# Designing an antibody Fv against a Paenibacillus LuxR C-terminal-related transcriptional regulator

Target sequence: MTEPIHVLLVSDHDICLNELASFLRIQPDFIIHPANIGKEAKRLLLQEPLSVGVLGFELITPFYAGLEIAMELLAVKPIRLILLTSMDEREAILDAFTIGVLNIVDKASYKDIPNAIWEAHRNQISIHPSAAALLRQEVSRLRQAELQRMLTPSEKLVLDLLIQGYTRKQIAEALNVTLNSVKFHVRGLIKKIGGKSGREAVRRGKSRGYPYS

Starting Fv, numbered sequentially along each chain: VH: EVQLQESGPSLVKPSQTLSLTCSVTGDSANILSISWIRKFPGNKLEYMGYITKNGKTYYHPSLKSRISITRDTSKNQHYLQLSSVTTEDTATYYCANGSLPYWGEGTLVTVSA VL: DIVLTQSPATLSVTPGDSVSLSCRASQSLPFMLHWYQQKSHESPRLLIKYGYILESGIPSRFSGSGSGTDFTLSINSVETEDFGMYFCQQQSSDTMTFGGGTKLEIK

Backbone model:
């Protein structure tokens, strides 16, 4: 016998609040607390034993009401938030995760929301497929940006050639430098990226998103 | 990866309509809204308005009677029109992604007789 | 409309100094405040979003703090490339507004 899950549901006029609430109420274990505005949502957060919040908002305008409400709620207390939205604004989706939204579900996949609520309630952290590709791309981009910031111009040149399969001798010839100079740069790469060798530094550089063609 | 570039005339006469184009290139499939911002002499920035992927517009109230923002999604171009300009409309005009992480290079428009 | 007041208007410093730039809002903001840098002949560059989150690629010497009506951009050990204009911007309700800017210049 499971205790009921108290769910905050916040939606703007572009998502029918009553239709989504009626859909979620099909789950007999859910108690749905609907709200139209952030003030009402904060009141419910303070007064009810809310476990999970579902925010149904569009992120297609420069005024991301869903992110604003998410930040306001999280400032009151840590609630597990799921954003139900269109996946059109890449940067806003990424910002949602950064500010503390646990999961983001595309509106076309709204039938997955009951399972997302269950996972959030049980502290089973998952990423819905609709957001997964964006996150993988962002992790790769962040690692590449970090490496480019950390590496000297010479180290970047050497890493590029190592990724292309050049030996240290070939790199020395291509860059018109001594083999010892190449070895010095490889040690620098290993120091900054990690690993035991140039080969392992190349592997780690690729996994951090340094250029691959 | 997203690149925005403003284009249009650098000189406009008072009472005419200022018309600018924002061209979006690169990995732009996810840019669905464009904002217009201008910087006056003296470094004051003014948010002018935006257009969403669905064609819905928002205009700053001070400009609402004179501004039009439109787009052509087949060309990845967005357009700003500002009617009845005066010398006070002299500024550098920028287009930007709706959340403002990506800005165009800006184009200086001078309004003078 | 929400008015953002930046102070000081100009801040003259020597490289290596640590500085703080102020942005005050006419009403309380729900963390929807961002910081931009604009160097001469360049477009604005986003530094800090949502009051405190560092944009990717921005050096860690930049940080943001504050909430409500008072927000601060801090630069720990100013470098020569940091000189230029700094703007705060709010993204709340149905408008966006910018502060008047702070010019960071070499002493």
């Amino acid at each position: 016998m499971t205790e009921p899950i108290h769910v905050l549901l916040v939606s703007d006029h572009d998502i029918c609040l009553n239709e989504l609430a009626s859909f979620l109420r099909i789950q007999p274990d859910f108690i749905i607390h609907p709200a139209n505005i952030g003030k009402e949502a904060k009141r419910l957060l303070l007064q009810e034993p809310l476990s999970v919040g579902v925010l149904g908002f569009e992120l297609i305008t420069p005024f991301y009401a869903g992110l604003e409400i998410a930040m306001e709620l999280l400032a009151v207390k840590p609630i597990r938030l799921i954003l139900l939205t269109s996946m059109d604004e890449r940067e806003a989706i990424l910002d949602a995760f950064t500010i503390g939204v646990l999961n983001i579900v595309d509106k076309a996949s709204y039938k997955d929301i009951p399972n997302a609520i269950w996972e959030a309630h049980r502290n089973q952290i998952s990423i819905h497929p609709s957001a997964a590709a964006l996150l993988r791309q962002e992790v790769s981009r962040l690692r590449q940006a970090e490496l480019q910031r950390m590496l000297t111009p010479s180290e970047k040149l050497v890493l590029d050639l190592l990724i292309q399969g050049y030996t240290r001798k070939q790199i020395a010839e291509a860059l018109n430098v001594t083999l010892n100079s190449v070895k010095f740069h490889v040690r620098g790469l290993i120091k900054k990226i990690g690993g035991k060798s140039g080969r392992e530094a190349v592997r780690r550089g690729k996994s951090r998103g340094y250029p691959y063609s | 990866e997203v690149q925005l570039q403003e284009s249009g005339p650098s000189l406009v006469k008072p009472s005419q309509t200022l018309s600018l184009t924002c061209s979006v290139t690169g990995d732009s499939a996810n840019i669905l809204s464009i904002s217009w911002i201008r910087k006056f002499p003296g470094n004051k920035l003014e948010y002018m308005g935006y257009i969403t992927k669905n064609g819905k517009t928002y205009y700053h109230p001070s400009l609402k009677s004179r501004i039009s923002i439109t787009r052509d999604t087949s060309k990845n171009q967005h357009y700003l029109q500002l009617s009845s300009v005066t010398t006070e409309d002299t500024a550098t005009y920028y287009c930007a992604n709706g959340s403002l992480p990506y800005w165009g290079e800006g184009t200086l428009v001078t309004v003078s007789a | 409309d929400i008015v953002l007041t930046q102070s000081p208007a100009t801040l003259s410093v020597t490289p290596g100094d640590s500085v703080s730039l102020s942005c005050r809002a006419s009403q309380s903001l729900p963390f929807m405040l961002h910081w931009y840098q604009q160097k001469s002949h360049e477009s604005p560059r986003l530094l800090i979003k949502y009051g405190y989150i560092l944009e990717s690629g921005i050096p860690s010497r930049f940080s943001g703090s504050g909430s409500g009506t008072d927000f601060t951009l801090s630069i720990n050990s100013v470098e020569t490339e940091d000189f230029g204009m700094y703007f705060c911007q709010q993204q709340s309700s149905d408008t966006m507004t910018f502060g008047g800017g702070t010019k960071l210049e070499i002493k």

Every structure and binding effect described here is a computed prediction, and none comes from a laboratory measurement.

## The VH loops and the VL framework

What does VH S33N + VH N97F + VL M96G do to the starting design?

Prediction: The variant comes out far behind, with no reliable placement on the target. VH S33 only grazes target E89 and VH N97 has no lasting contact, but VL M96 rests against target P62. Glycine removes that side chain and may leave a cavity, although either VH mutation could also contribute.

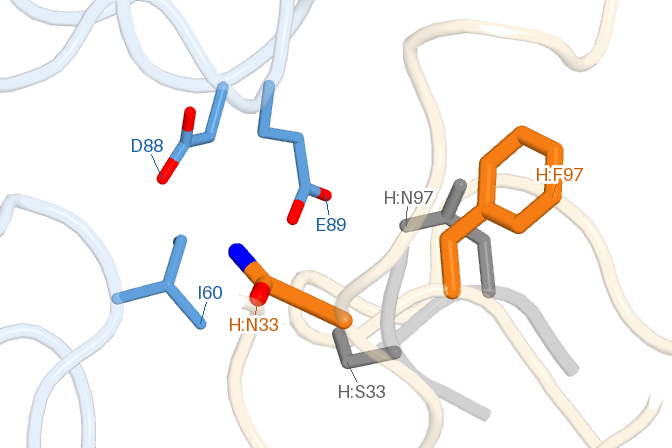
VH S33N + N97F near target I60, D88 and E89, with old side chains gray, new ones orange and target residues blue. The close-ups each come from a single predicted structure, whose polar contacts are dashed; the description keeps to bonds found in a majority of the models.

How does VL K49Y + S93W fare?

Prediction: Expect a much weaker binder, whose position is uncertain. Framework residue VL K49 forms a salt bridge with target D95, which uncharged tyrosine cannot reproduce. Tryptophan also adds considerable bulk where VL S93 lightly brushes target F63 and E68.

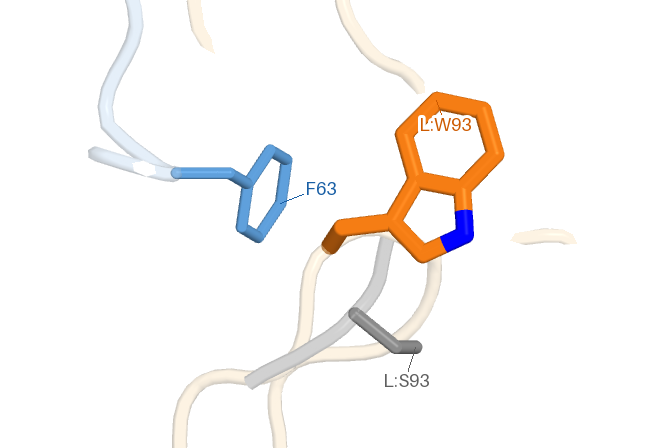
VL S93W beside target F63, overlaid on the incumbent's pose.

What follows from VH L32V + VH S99D + VL K49I?

Prediction: Binding is greatly reduced, and no dependable complex emerges. VH L32 has only marginal contact with target D88, so the other mutations are likelier causes. VL I49 gives up the salt bridge, while VH S99, which lies against target Y64, becomes an acid near target E89 and E91.

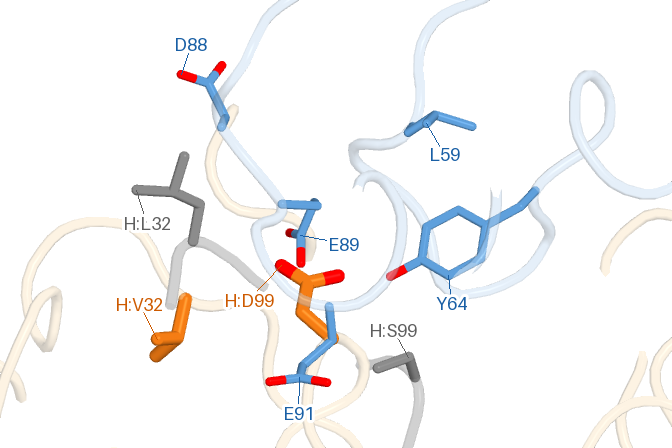
VH S99D + L32V on the incumbent's pose, with target Y64, D88, E89 and E91.

Does VH S99E + VL S56A help or hurt?

Prediction: The pair is very harmful and leaves the binding geometry unresolved. Glutamate again brings negative charge toward the target's acids, suggesting repulsion. Alanine also cannot keep the hydrogen bond from VL S56 to target R141, so the effects cannot be separated.

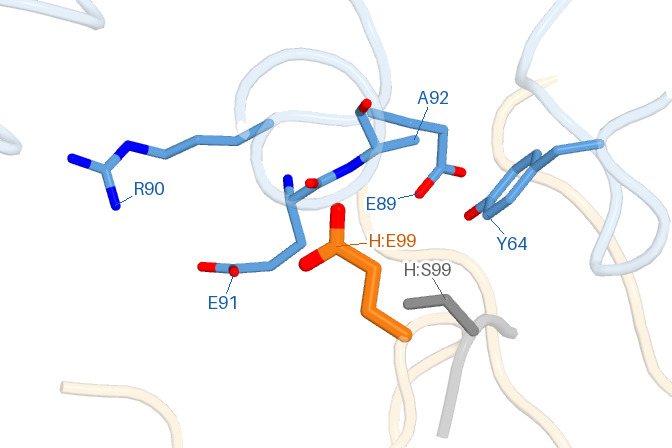
VH S99E among target Y64, E89 and E91, superimposed on the incumbent's pose.

## The target's P62 loop and E68 helix

What happens with VH Y50H + VL F31W?

Prediction: This variant underperforms badly in silico and cannot be placed with confidence. VH Y50 covers target T61, P62 and F63, while VL F31 lies on target M71 and A75. Both replacements are aromatic, but the smaller, more polar histidine may cover too little, and tryptophan may need too much room.

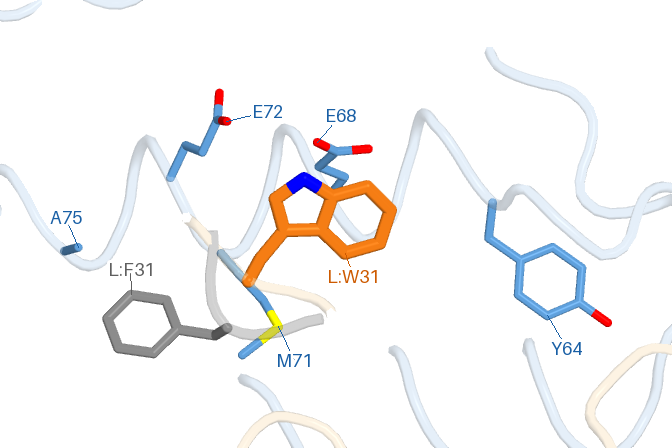
VL F31W shown in the incumbent's pose against target M71, E72 and A75.

Where does VL P30K + Y52E + S92N land?

Prediction: It falls far behind the incumbent, without a trustworthy pose. VL P30 sits against target E68 and E72, where lysine might seem a natural partner, though its length may not fit. The other mutations put charge beside hydrophobic target M71, which VL Y52 skims, and enlarge VL S92 next to target E68.

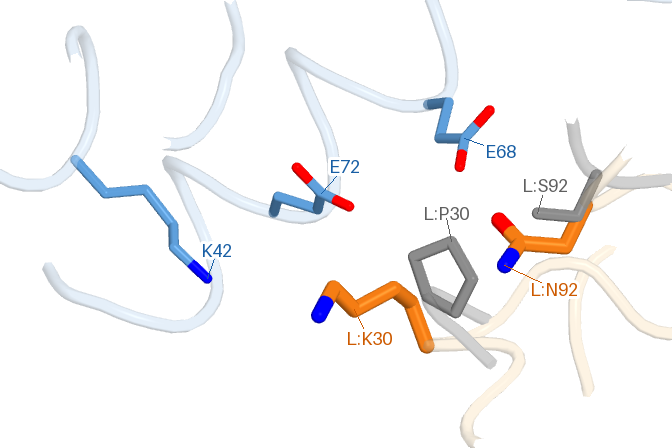
VL P30K + S92N near target K42, E68 and E72, mapped onto the incumbent's pose.

What is the effect of VH S33K + VH Y50I + VL Q91F?

Prediction: The variant is expected to be a weaker binder, and its placement is unclear. Isoleucine lacks the broad ring of VH Y50, and phenylalanine cannot make the hydrogen bond from VL Q91 to the target P62 backbone. Any attraction between VH K33 and target E89 appears insufficient to compensate.

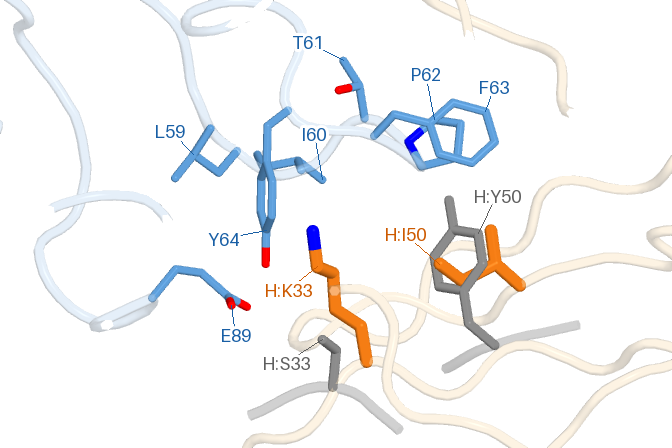
VH Y50I + S33K with target T61, P62, F63 and E89.

How does VL S93R + M96L compare?

Prediction: It comes out ahead and becomes the incumbent. Where serine made only glancing contacts, VL R93 reaches target D12 for a salt bridge and lies against target A65. VL L96 preserves hydrophobic contact with target P62, and VH Y50 picks up target I60. The added charge pairing is a plausible benefit, but neither mutation is tested alone.

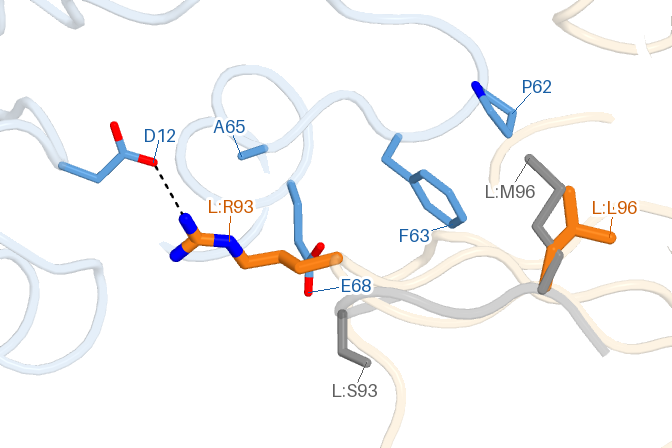
VL S93R + M96L beside target D12, P62, F63 and A65.

With those mutations in place, what does VH Y50E + Y58R do?

Prediction: Binding drops steeply, and the model finds no convincing arrangement. VH Y50 spans target I60 through F63, and VH Y58 also leans on F63. Exchanging both rings for charged side chains probably suits this largely nonpolar patch poorly.

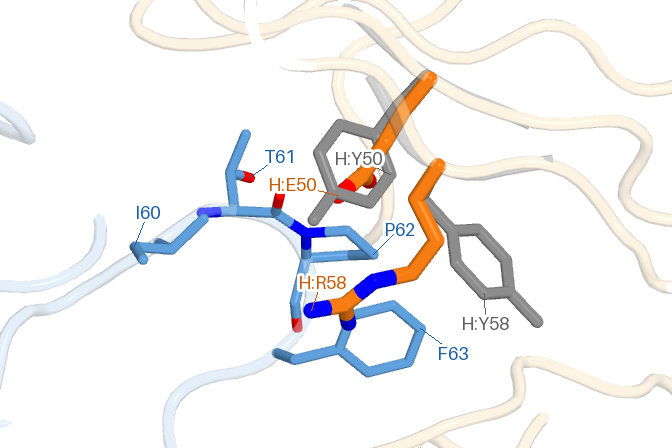
VH Y50E + Y58R placed on the incumbent's pose, facing target I60, T61, P62 and F63.

## The target's D88, D95 and neighboring surfaces

What comes of VH N54K + VL P30S?

Prediction: Binding is improved, and both mutations are carried forward. VL S30 keeps proline's contacts with target E68 and E72 and adds a hydrogen bond to E72, a good use of a small hydroxyl group. VH N54 had no stable partner, whereas lysine just reaches acidic target D88. Elsewhere, VL Y52 settles on target M71 and VL Q91 on P62, while VH Y50 loses I60.

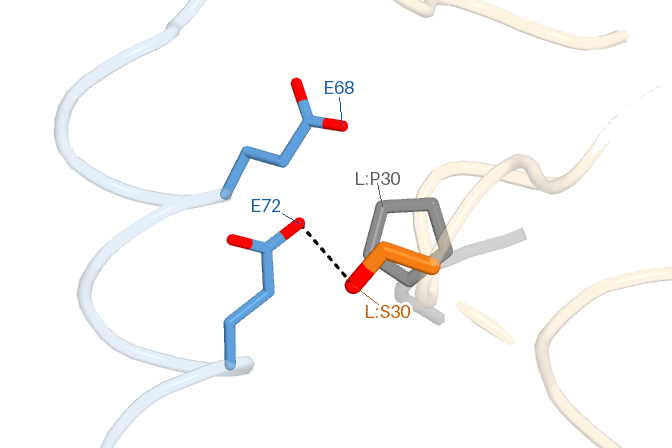
VL P30S next to target E68 and E72.

How does the new incumbent respond to VL K49T + R93D?

Prediction: The variant is much weaker in silico, with no well-defined complex. Threonine forfeits the salt bridge to target D95. VL R93 by now only brushes target F63 and E68, but aspartate there would bring like charges together. Both mutations make the binder less positive against an acidic surface.

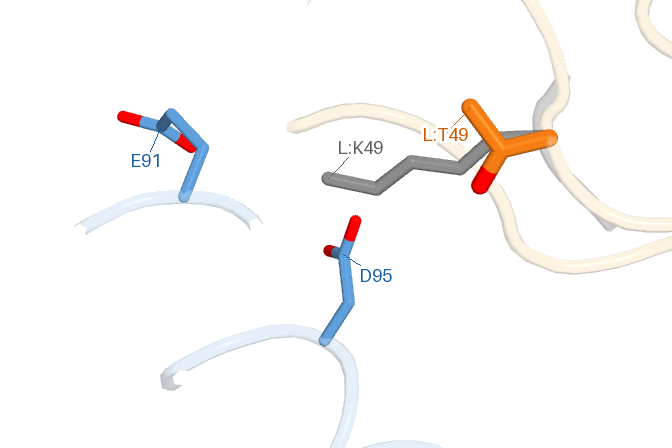
VL K49T near target E91 and D95, overlaid on the incumbent's pose.

What about VH K53H + VL Q91F?

Prediction: It underperforms by a wide margin, although a pose is still resolved. VH H53 stays against target D88 and hydrogen bonds to it, replacing lysine's bond to that residue's backbone. VL F91 contacts target Y64 but loses glutamine's packing and backbone hydrogen bond at P62. Both variants containing VL Q91F fall behind, suggesting that this polar link matters.

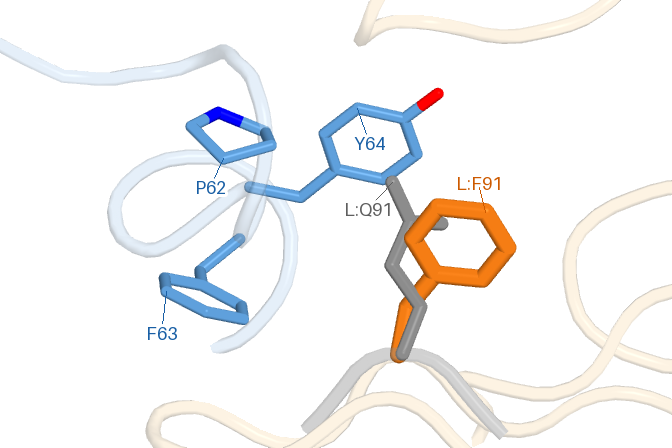
VL Q91F alongside target P62, F63 and Y64.

## CDR-L1 and the target helix

What does VH S99D + VL S30R + VL S56Q bring?

Prediction: The combination is strongly harmful, and where it would sit is uncertain. Arginine could pair with target E68 or E72, but it displaces a compact serine already bonded to E72. VL S56 only skims target R141 and L142. The recurring acid at VH 99 prevents a verdict on arginine itself.

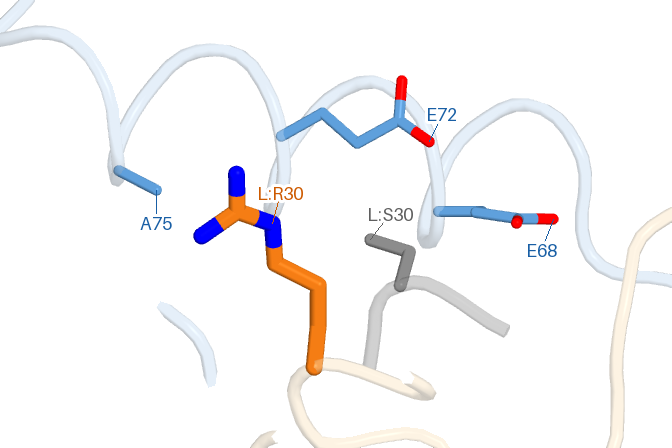
VL S30R with target E68, E72 and A75.

How does VL S30P + R93S + T95S fare?

Prediction: It comes out behind. VL P30 still touches target E68 and E72 but cannot donate the hydrogen bond. The light contacts at VL 93 and 95 are unchanged, while packing is lost between VH K53 and target D88 and between VL Q91 and target P62. The result supports keeping VL S30 and R93, without isolating either.

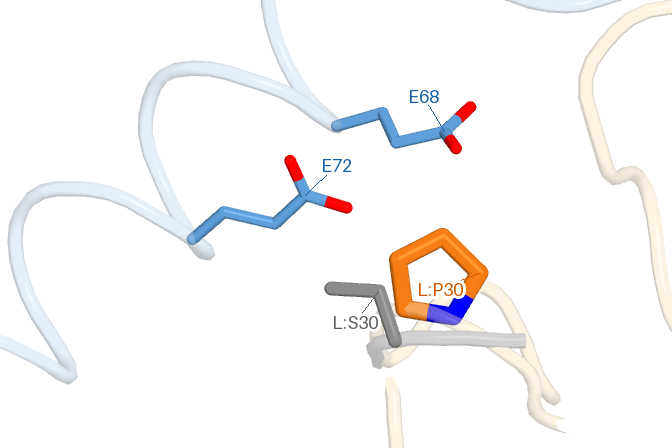
VL S30P beside target E68 and E72.

What is the result of VL L29V + F31Y + G51A?

Prediction: The variant outperforms the incumbent in silico and replaces it. VL Y31 lies on target M71 and A75 just as phenylalanine did, VL V29 still only grazes target E68, and VL A51 remains without a steady partner. Some packing is even lost, from VL Q91 to target P62 and VL L96 to target F63. The contacts do not explain the gain.

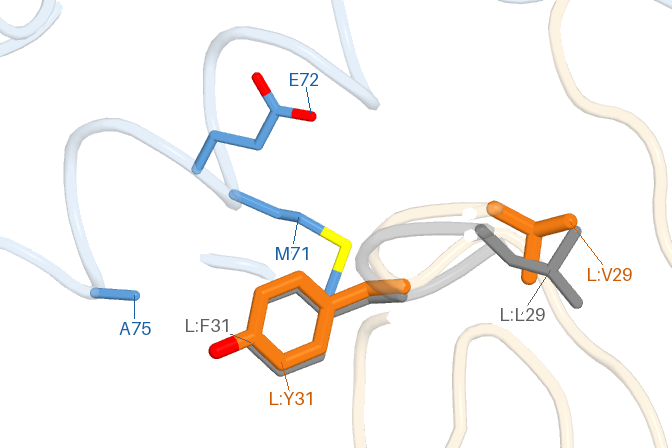
VL F31Y + L29V near target M71, E72 and A75.

What happens with VH S99D + VL S30I?

Prediction: A far weaker binder is expected, with no credible pose. VH S99 now rests on target E91, so aspartate would confront another acid. Isoleucine at VL 30 adds nonpolar bulk against target E68 and E72 and cannot hydrogen bond to E72.

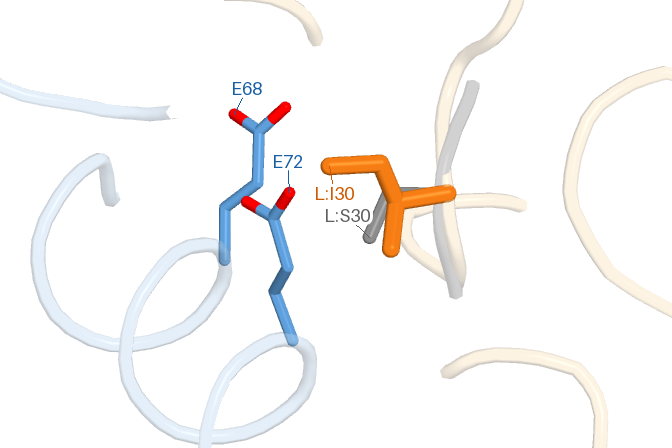
VL S30I facing target E68 and E72, superimposed on the incumbent's pose.

## The whole interface

The best design carries VH N54K and VL L29V + P30S + F31Y + G51A + S93R + M96L. It comes out far ahead of the start in the prediction, with a confidently modelled interface.

Final Fv: VH: EVQLQESGPSLVKPSQTLSLTCSVTGDSANILSISWIRKFPGNKLEYMGYITKKGKTYYHPSLKSRISITRDTSKNQHYLQLSSVTTEDTATYYCANGSLPYWGEGTLVTVSA VL: DIVLTQSPATLSVTPGDSVSLSCRASQSVSYMLHWYQQKSHESPRLLIKYAYILESGIPSRFSGSGSGTDFTLSINSVETEDFGMYFCQQQSRDTLTFGGGTKLEIK

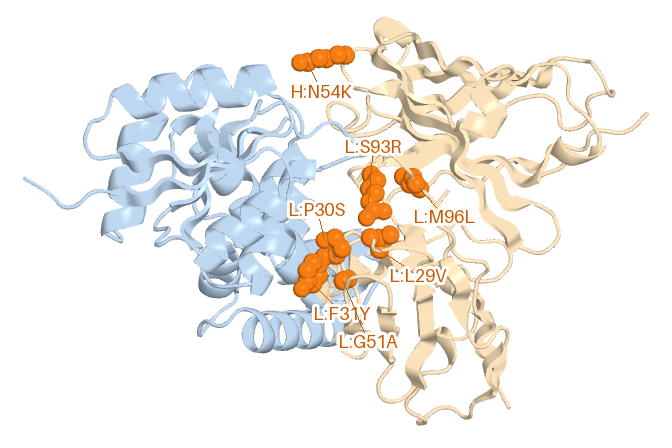
The final complex, with the target pale blue, the binder pale orange and side chains that differ from the start as orange spheres.

The predictions favor aromatic and hydrophobic cover for the target's T61 to F63 loop, supplied by VH Y47, Y50 and Y58 and VL L96, with VL Q91 hydrogen bonding to the P62 backbone. They favor similar cover on the helices: VL Y31, Y50 and Y52 gather around target M71, and VL I53 lies on target T98 and I99.

The target's acids are best served in these models by lysines and hydroxyl groups. VL K49 forms a salt bridge with target D95, which also accepts a hydrogen bond from VL Y50. At target D88, VH K54 now makes a salt bridge and VH K53 bonds to the backbone. Small serines at VL 30 and 92 hydrogen bond to target E72 and E68 respectively. VL R93 is worth retaining, though its bridge to target D12 does not persist.

The predictions argue against an acid at VH 99, long or bulky side chains at VL 30, and replacing VH Y50, VL K49 or VL Q91. Each warning rests on variants with several mutations, so these are recurring patterns whose individual effects remain untested.